# Substitutions in an antibody Fv against a SnoaL-like domain-containing protein

The target was a SnoaL-like domain-containing protein from Geodermatophilaceae: MHSMTERFTDALHRIDSDRDVQPMVDLTGDDAELVKLDEHHQTTGKDGAKTFWEDYRNVFGDLETTFTHSVVGEDSAALEWTSTGTLRSGKPFRYRGVTVIEGDEDRLTGVRTYYDSAAFLQERAGTA

The starting Fv, numbered sequentially along each chain, was: VH: QVQLVQSGAEVKKPGASVKVSCKGSGYNFAAHWLHWVRQAPGQRLEWIGEIYPKRGFTKYNQKFKGRVTLTVDISASTAYMELSSLRSEDTAVYYCARLGDSGDFDIWGQGTLVTVSS VL: DVVMTQSPLSLPVTPGEPASISCRSSQSVLDFFGISLLNWYLQKPGQSPQLLIYGASNRESGVPDRFSGSGSGTDFTLKISRVEAEDVGVYYCMQGMKAPLTFGQGTKVEIK

Modelled complex:
């Protein structure tokens, strides 16, 4: 799983810097399940991955994610991260979380993202 | 004052091109997405596309793909929309608008009437 | 494309009475973090549209508290608790989730 972890983080940096989701989609298996924090909605496969990561990236103007710690197993890894940048309006933001990835050296079969929604949503809630 | 000021009205013949400018002031122009929207007489608003000035990222409504080009001059805090191969149905008021935090357009330009007639 | 459908399309009102406008989207307009990217604009005669409500329920700065928005996902409502003469114009809902960004047909509010 170490090689896939490096490929996943490289692909994520391509999404952050270039808004290019295709390297991540290429890593993602046709049977993969991607789940965000609100848990009851999941997307599947390469088309699901494209939607998932485009929707993720569309929240932000500038975005940079730093991976701070990882626990790497045989068929899964947990990746701690901090993301900083701006919302599309130019408003600065910062939040952190954990992404669990599952799969093998050939493809991702699972992605689950957990993050500090309270801190992020407060900054996102705006001026009201 | 945050504001967007657009170039003046244009009269064009079918087949020509038009280039509308939108100058932003009172905010960090490079860091905010800018969108273009049009409204034909008596019609609903129609999205044309978007540009992120800092990185030059663009996205276009497929309806206009191949005919619309969005550009910016960051040093002048000015965005441009060029629409080519004009048709009579392109007669509309063209707006630029700044994107806010919730996918909203919080600041709009005053609009530019483009009239396409033979 | 996400289709935005407003009801009613014409809304004559007596000053001081309430008004209510419905907007429905053909698919969810929730963003990645669960915010409804549903916005309301007023276009007064001869003017550019102006933002009233963002994120389904948040009033833009300077918008009177007689305006309120509600709803989530696909079904949204704009309410004016007491219509005033200055509220005449065309009201549009817009979704900001999926390109192309799309607007409703508009609801023309006028004094009868």
């Amino acid at each position: 799983m170490h090689s896939m972890t490096e490929r996943f983080t490289d692909a994520l940096h391509r999404i952050d810097s270039d808004r290019d989701v295709q390297p991540m989609v290429d890593l993602t298996g046709d049977d993969a399940e991607l789940v965000k924090l609100d848990e009851h909605h999941q997307t599947t496969g390469k088309d699901g991955a494209k939607t998932f990561w485009e929707d993720y990236r569309n929240v932000f103007g500038d975005l940079e994610t730093t991976f701070t710690h990882s626990v790497v197993g045989e068929d899964s890894a947990a990746l701690e991260w901090t993301s900083t940048g701006t919302l599309r309006s130019g408003k600065p933001f910062r939040y952190r979380g954990v992404t669990v990835i599952e799969g093998d050296e050939d493809r991702l079969t699972g992605v689950r993202t957990y993050y500090d929604s309270a801190a992020f949503l407060q900054e996102r809630a705006g001026t009201a | 004052q945050v504001q967007l000021v657009q170039s003046g009205a244009e009269v064009k013949k079918p087949g020509a091109s038009v280039k509308v400018s939108c100058k932003g002031s009172g905010y960090n122009f490079a860091a905010h997405w800018l969108h273009w929207v049009r409204q034909a007489p008596g019609q609903r608003l129609e999205w044309i596309g978007e540009i992120y000035p800092k990185r030059g990222f663009t996205k276009y409504n497929q309806k206009f793909k191949g005919r619309v080009t969005l550009t910016v001059d960051i040093s002048a805090s000015t965005a441009y929309m060029e629409l080519s191969s004009l048709r009579s149905e392109d007669t509309a008021v063209y707006y630029c608008a700044r994107l806010g935090d919730s996918g909203d357009f919080d600041i709009w330009g005053q609009g530019t009437l483009v009239t396409v007639s033979s | 494309d996400v289709v935005m459908t407003q009801s009613p399309l014409s809304l004559p009102v007596t000053p001081g009475e309430p008004a209510s406008i419905s907007c429905r989207s053909s698919q969810s307009v929730l963003d990645f973090f669960g915010i409804s990217l549903l916005n309301w604009y007023l276009q007064k005669p001869g003017q550019s549209p102006q933002l009233l409500i963002y994120g389904a329920s948040n009033r833009e700065s300077g918008v009177p508290d007689r305006f309120s928005g509600s709803g989530s996902g696909t079904d949204f409502t704009l309410k004016i608790s007491r219509v005033e003469a200055e509220d005449v114009g065309v009201y549009y809902c817009m979704q900001g989730m999926k390109a192309p960004l799309t607007f409703g047909q508009g609801t023309k509010v006028e004094i009868k």

All structures and binding outcomes were computational estimates, and none was measured.

## Design 1: alanine in place of VH Gly100, methionine in place of VL Phe32

In silico, this pair lowered affinity relative to the starting Fv. In CDR-L1, VL Phe32 had lain against target Lys36 and helical Phe52, Asp55 and Tyr56. Methionine settled instead against target Val59, Phe60, Tyr95 and Tyr115, perhaps a poor exchange. VH position 100 only grazed the target either way.

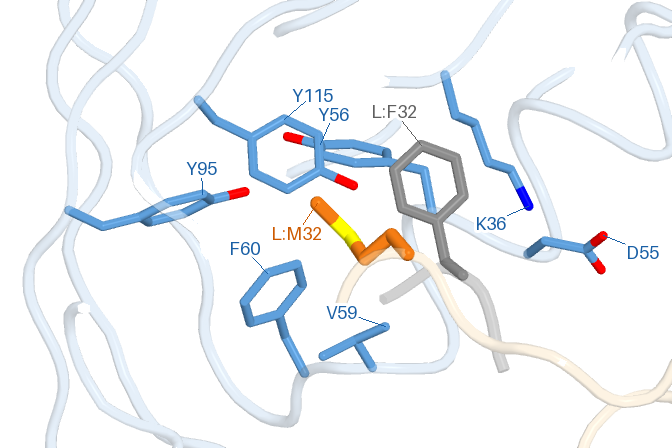
Methionine (new, orange) in place of VL Phe32 (old, gray), with target Tyr56 and Tyr115 (blue). Only one of the repeated predictions is pictured each time, with dashes for its possible hydrogen bonds; some don't hold up in repeat predictions, and the text doesn't count them.

## Design 2: phenylalanine in place of VH Trp33, glutamine in place of VL Met97

These substitutions were predicted to favor binding and were carried forward. The smaller CDR-H1 ring traded target Arg19 for Gly61 and stayed against Arg88, adding a backbone hydrogen bond there. In CDR-L3, glutamine hydrogen-bonded to target Asp55, plausibly suiting a carboxylate better than methionine had. Either change could have been responsible.

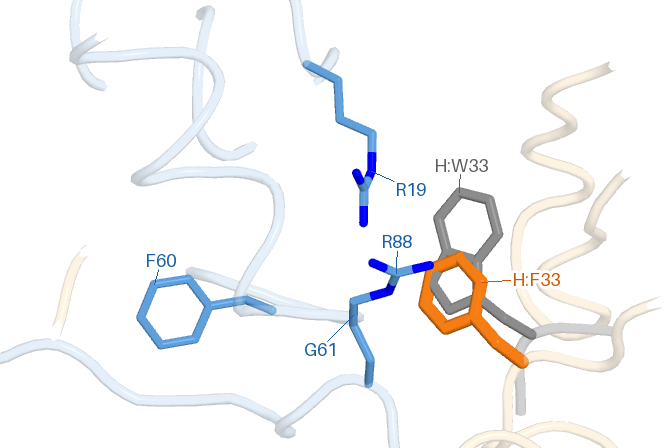
Phenylalanine in place of VH Trp33, with target Arg19, Gly61 and Arg88.

## Design 3: asparagine in place of VH Gly100, tyrosine in place of VL Phe32

Modelling flagged an affinity loss against the running best. Tyrosine preserved the ring's packing but lacked the backbone hydrogen bond to target Lys36, while asparagine scarcely reached target Ser89. The added hydroxyl or lost glycine flexibility in CDR-H3 may have mattered.

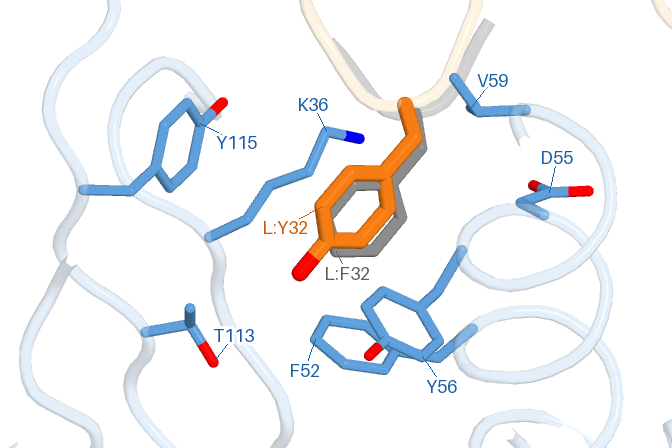
Tyrosine in place of VL Phe32, with target Lys36, Phe52 and Tyr56.

## Design 4: tryptophan in place of VL Phe32 and VL Tyr54, tyrosine in place of VL Phe33

This variant showed greatly reduced predicted binding. VL Trp32 reached more target residues, but VL Tyr33 lost target Tyr95, and framework position 54 remained peripheral. Larger or more polar rings may have fitted this hydrophobic patch poorly. VH Lys59 also approached the like-charged target Arg19.

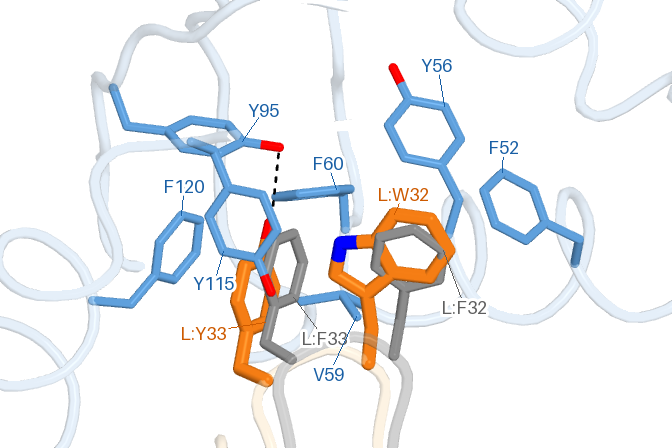
Tryptophan and tyrosine in place of VL Phe32 and Phe33, with target Tyr56, Phe60 and Tyr95.

## Design 5: glycine in place of VH Glu50, aspartate in place of VH Tyr52

With these CDR-H2 substitutions, computed binding fell sharply. VH Tyr52 had rested on target Gly61 and Asp62, hydrogen-bonding to the latter. Aspartate held no stable contact, possibly being too short and repelled by Asp62. Neither residue at VH position 50 engaged the target, and the Fv shifted.

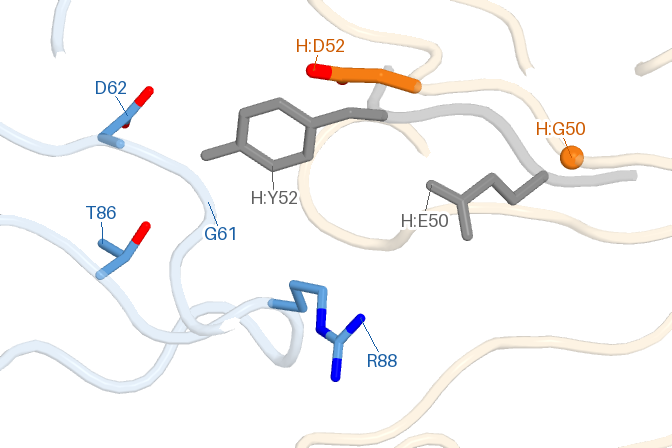
Glycine and aspartate in place of VH Glu50 and Tyr52, with target Gly61, Asp62 and Arg88.

## Design 6: threonine in place of VH Gly100, isoleucine in place of VL Phe32, asparagine in place of VL Lys98

In silico, this combination lowered affinity greatly. Isoleucine lost the ring's contacts with target Phe52, Asp55 and Tyr56, and asparagine removed a salt bridge to Asp55, so both probably loosened the hold on that helix. Threonine added no firm contact.

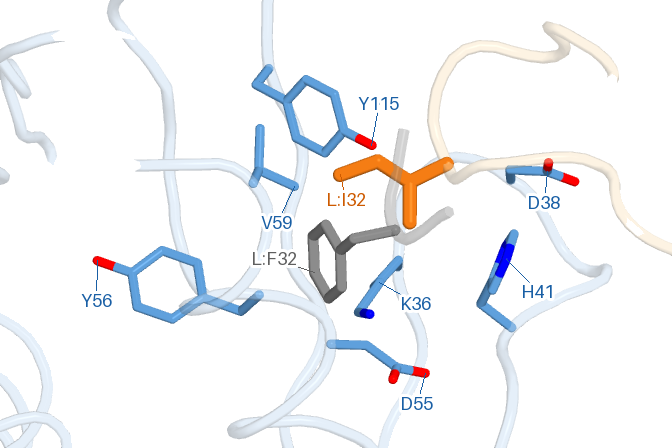
Isoleucine in place of VL Phe32, with target Lys36, Tyr56 and Val59.

## Design 7: methionine in place of VH Phe33, leucine in place of VL Phe32

This pair was predicted to be strongly unfavorable for binding. Methionine kept target Arg88 but lost Gly61. Leucine gave up target Phe52, Asp55 and Tyr56, suggesting that hydrophobicity could not replace a flat ring.

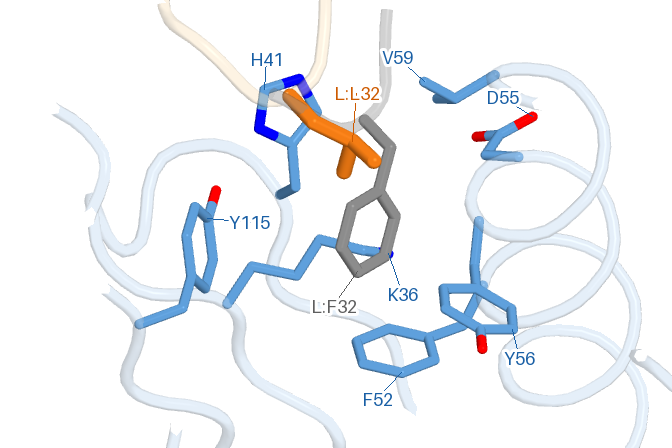
Leucine in place of VL Phe32, with target Lys36, Phe52 and Val59.

## Design 8: tyrosine in place of VH His35, valine in place of VL Phe32

Modelling flagged a large affinity loss. Of the ring's packing partners, the short valine retained only target Lys36, and the Fv moved. VH position 35 made no lasting contact before or after, so any effect there was presumably indirect.

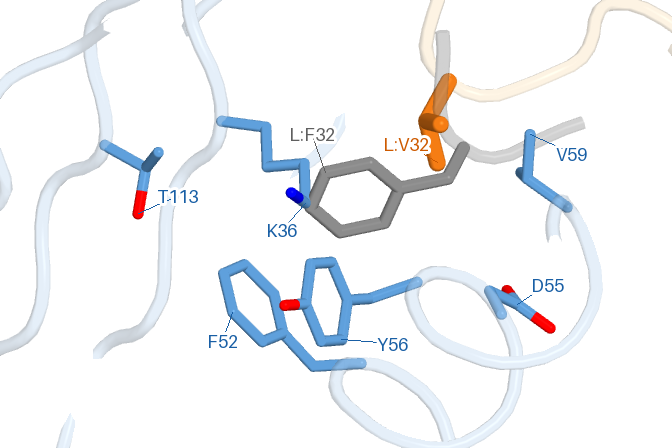
Valine in place of VL Phe32, with target Lys36, Phe52 and Tyr56.

## Design 9: threonine in place of VH Ala31, glutamine in place of VH Phe33

This variant showed essentially unchanged predicted binding and was not retained. Threonine, like alanine, only brushed target Arg88 to Gly90. Glutamine still leaned on Arg88 but lost the backbone bond and the Gly61 contact, hinting that these were dispensable.

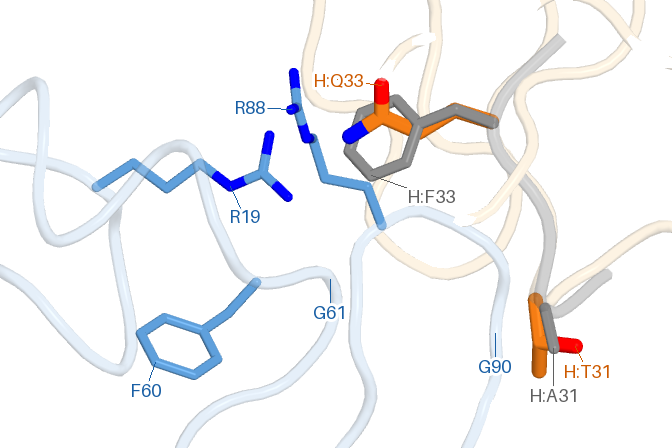
Threonine and glutamine in place of VH Ala31 and Phe33, with target Gly61, Arg88 and Gly90.

## Design 10: isoleucine in place of VH Ala31, glycine in place of VH His32, leucine in place of VL Ile35

With these substitutions, computed binding rose, giving a new running best. Glycine surrendered histidine's packing and its hydrogen bond to the target Ser89 backbone. However, the larger VH Ile31 covered target Gly90, and VH Asp101 bonded to that backbone, possibly improving the fit around this loop. VL Leu35 stayed marginal.

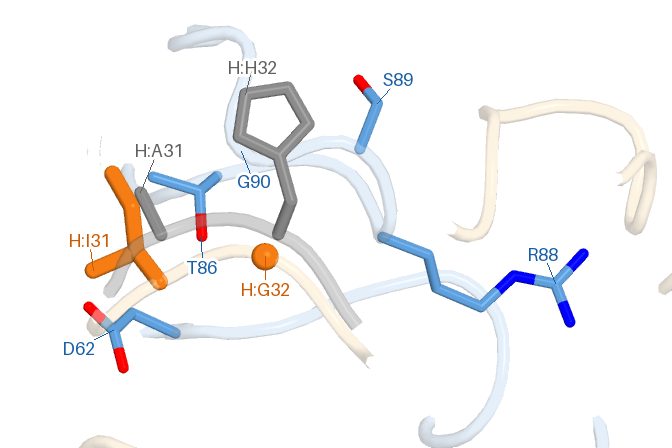
Isoleucine and glycine in place of VH Ala31 and His32, with target Ser89 and Gly90.

## Design 11: tryptophan in place of VH Phe33, isoleucine in place of VH Ser102

In silico, this pair lowered affinity. Tryptophan regained target Arg19 and a backbone bond to Arg88, while isoleucine in CDR-H3 met target Arg124. These added contacts did not explain the loss.

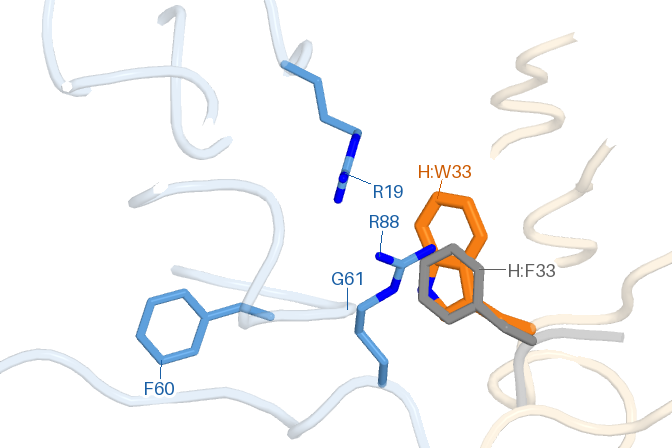
Tryptophan in place of VH Phe33, with target Arg19 and Arg88.

## Design 12: glutamate in place of VH Gly32, tyrosine in place of VL Phe32 and VL Phe33

This combination was predicted to be strongly unfavorable for binding. Both rings kept their packing, VL Tyr33 hydrogen-bonded to target Tyr95, and glutamate touched target Ser89. Burying polar groups may have cost more than it returned, and VH Lys59 again neared target Arg19.

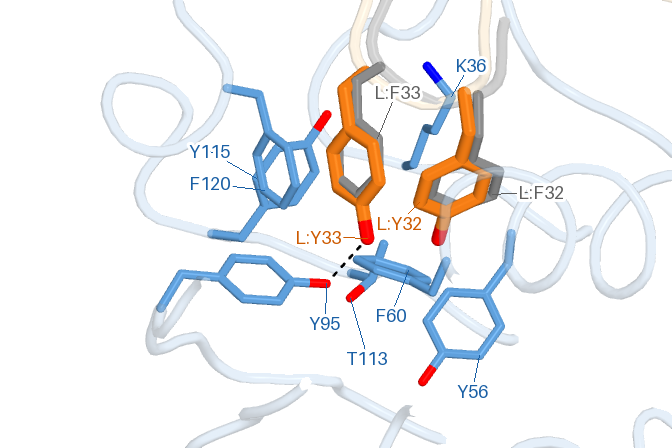
Tyrosine in place of VL Phe32 and Phe33, with target Tyr56, Phe60 and Tyr95.

## Design 13: aspartate in place of VH Phe33, tryptophan in place of VL Phe33

Modelling flagged a large affinity loss, although aspartate formed a salt bridge with target Arg88 and tryptophan added target Tyr56 to the existing contacts. Crowding by the larger ring, the cost of desolvating aspartate, or the lost bond between VH Asp101 and the target Ser89 backbone might have contributed.

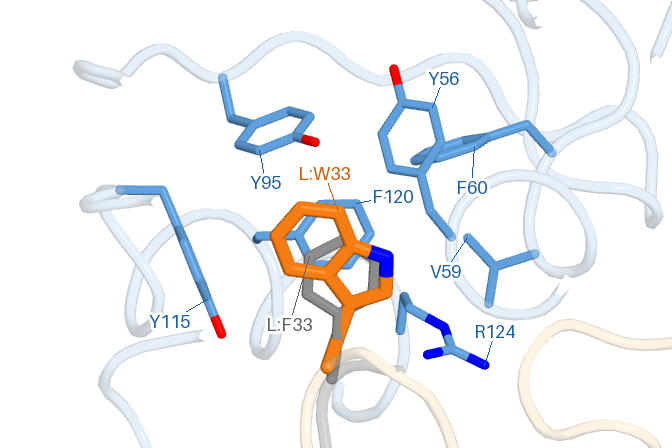
Tryptophan in place of VL Phe33, with target Tyr56, Phe60 and Phe120.

## Design 14: glycine in place of VH Leu99, asparagine in place of VL Gly34

This variant showed improved predicted binding and became the running best. Asparagine's amide offered polar groups that glycine lacked, and the residue hydrogen-bonded to target loop residues Lys36 and Asp38. Removing leucine sacrificed packing on target Arg88 but perhaps made room for its new salt bridge with VH Glu50. The two contributions were not separated.

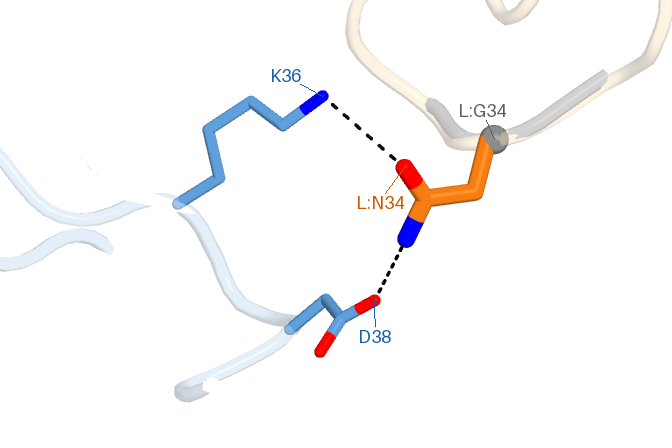
Asparagine in place of VL Gly34, with target Lys36 and Asp38.

## Design 15: glycine in place of VL Leu35, arginine in place of VL Gln97

With this pair, computed binding fell. Arginine paired with target Asp55, which glutamine by then hardly reached. However, target Arg124 lost its packing against leucine and its bonds to VH Asp101 and VL Asp31, possibly outweighing the new salt bridge.

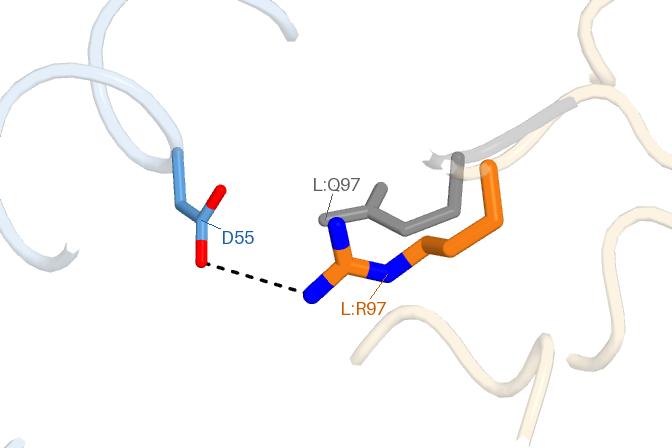
Arginine in place of VL Gln97, with target Asp55.

## Design 16: lysine in place of VH Arg55, arginine in place of VL Leu35, alanine in place of VL Gly96

In silico, these substitutions left affinity about the same, and the running best stood. Lysine lost the bonds to target Ser17 and Asp18, VL Arg35 left target Arg124, and alanine made no stable contact. The contacts did not explain this tolerance.

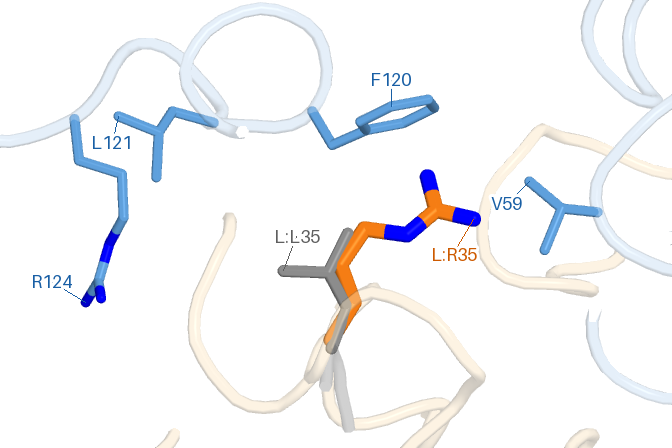
Arginine in place of VL Leu35, with target Phe120 and Arg124.

## The resulting Fv and the target's preferences

Design 14 was best overall, with far better predicted binding than the start. It carried VH Ile31, Gly32, Phe33 and Gly99, and VL Asn34, Leu35 and Gln97.

Its sequence was: VH: QVQLVQSGAEVKKPGASVKVSCKGSGYNFAIGFLHWVRQAPGQRLEWIGEIYPKRGFTKYNQKFKGRVTLTVDISASTAYMELSSLRSEDTAVYYCARGGDSGDFDIWGQGTLVTVSS VL: DVVMTQSPLSLPVTPGEPASISCRSSQSVLDFFNLSLLNWYLQKPGQSPQLLIYGASNRESGVPDRFSGSGSGTDFTLKISRVEAEDVGVYYCMQGQKAPLTFGQGTKVEIK

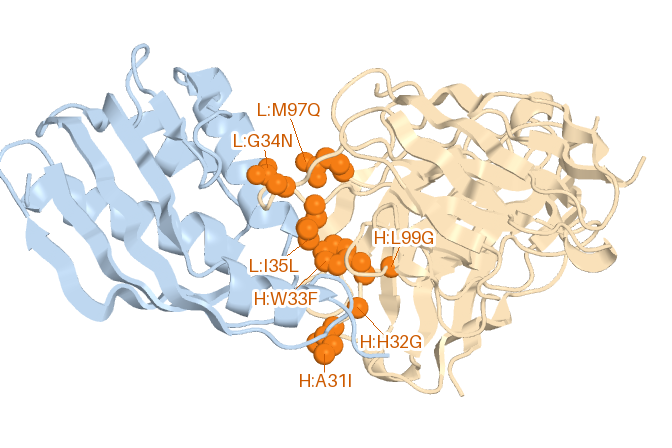
The final complex, with the target pale blue, the Fv pale orange and substituted side chains as orange spheres.

The predictions favored phenylalanine at VL positions 32 and 33, against the target's hydrophobic patch around Tyr56, Phe60 and Tyr115. Nearby, they favored a hydrogen-bonding VL Asn34, an aliphatic VL Leu35 on target Arg124, and a positive VL Lys98 beside target Asp55. In VH, the preferred arrangement placed aromatic Tyr52 and positive Lys54 at target Asp62. It surrounded the target's Leu87 to Gly90 loop with hydrophobic VH Ile31 and Phe33 and acidic VH Glu50 and Asp101, with glycines at VH positions 32 and 99.

The predictions disfavored aliphatic residues at VL position 32, larger or hydroxylated rings at either VL phenylalanine, replacement of VH Gly100, and an acid at VH position 52. Because substitutions were always combined, each preference remained an inference.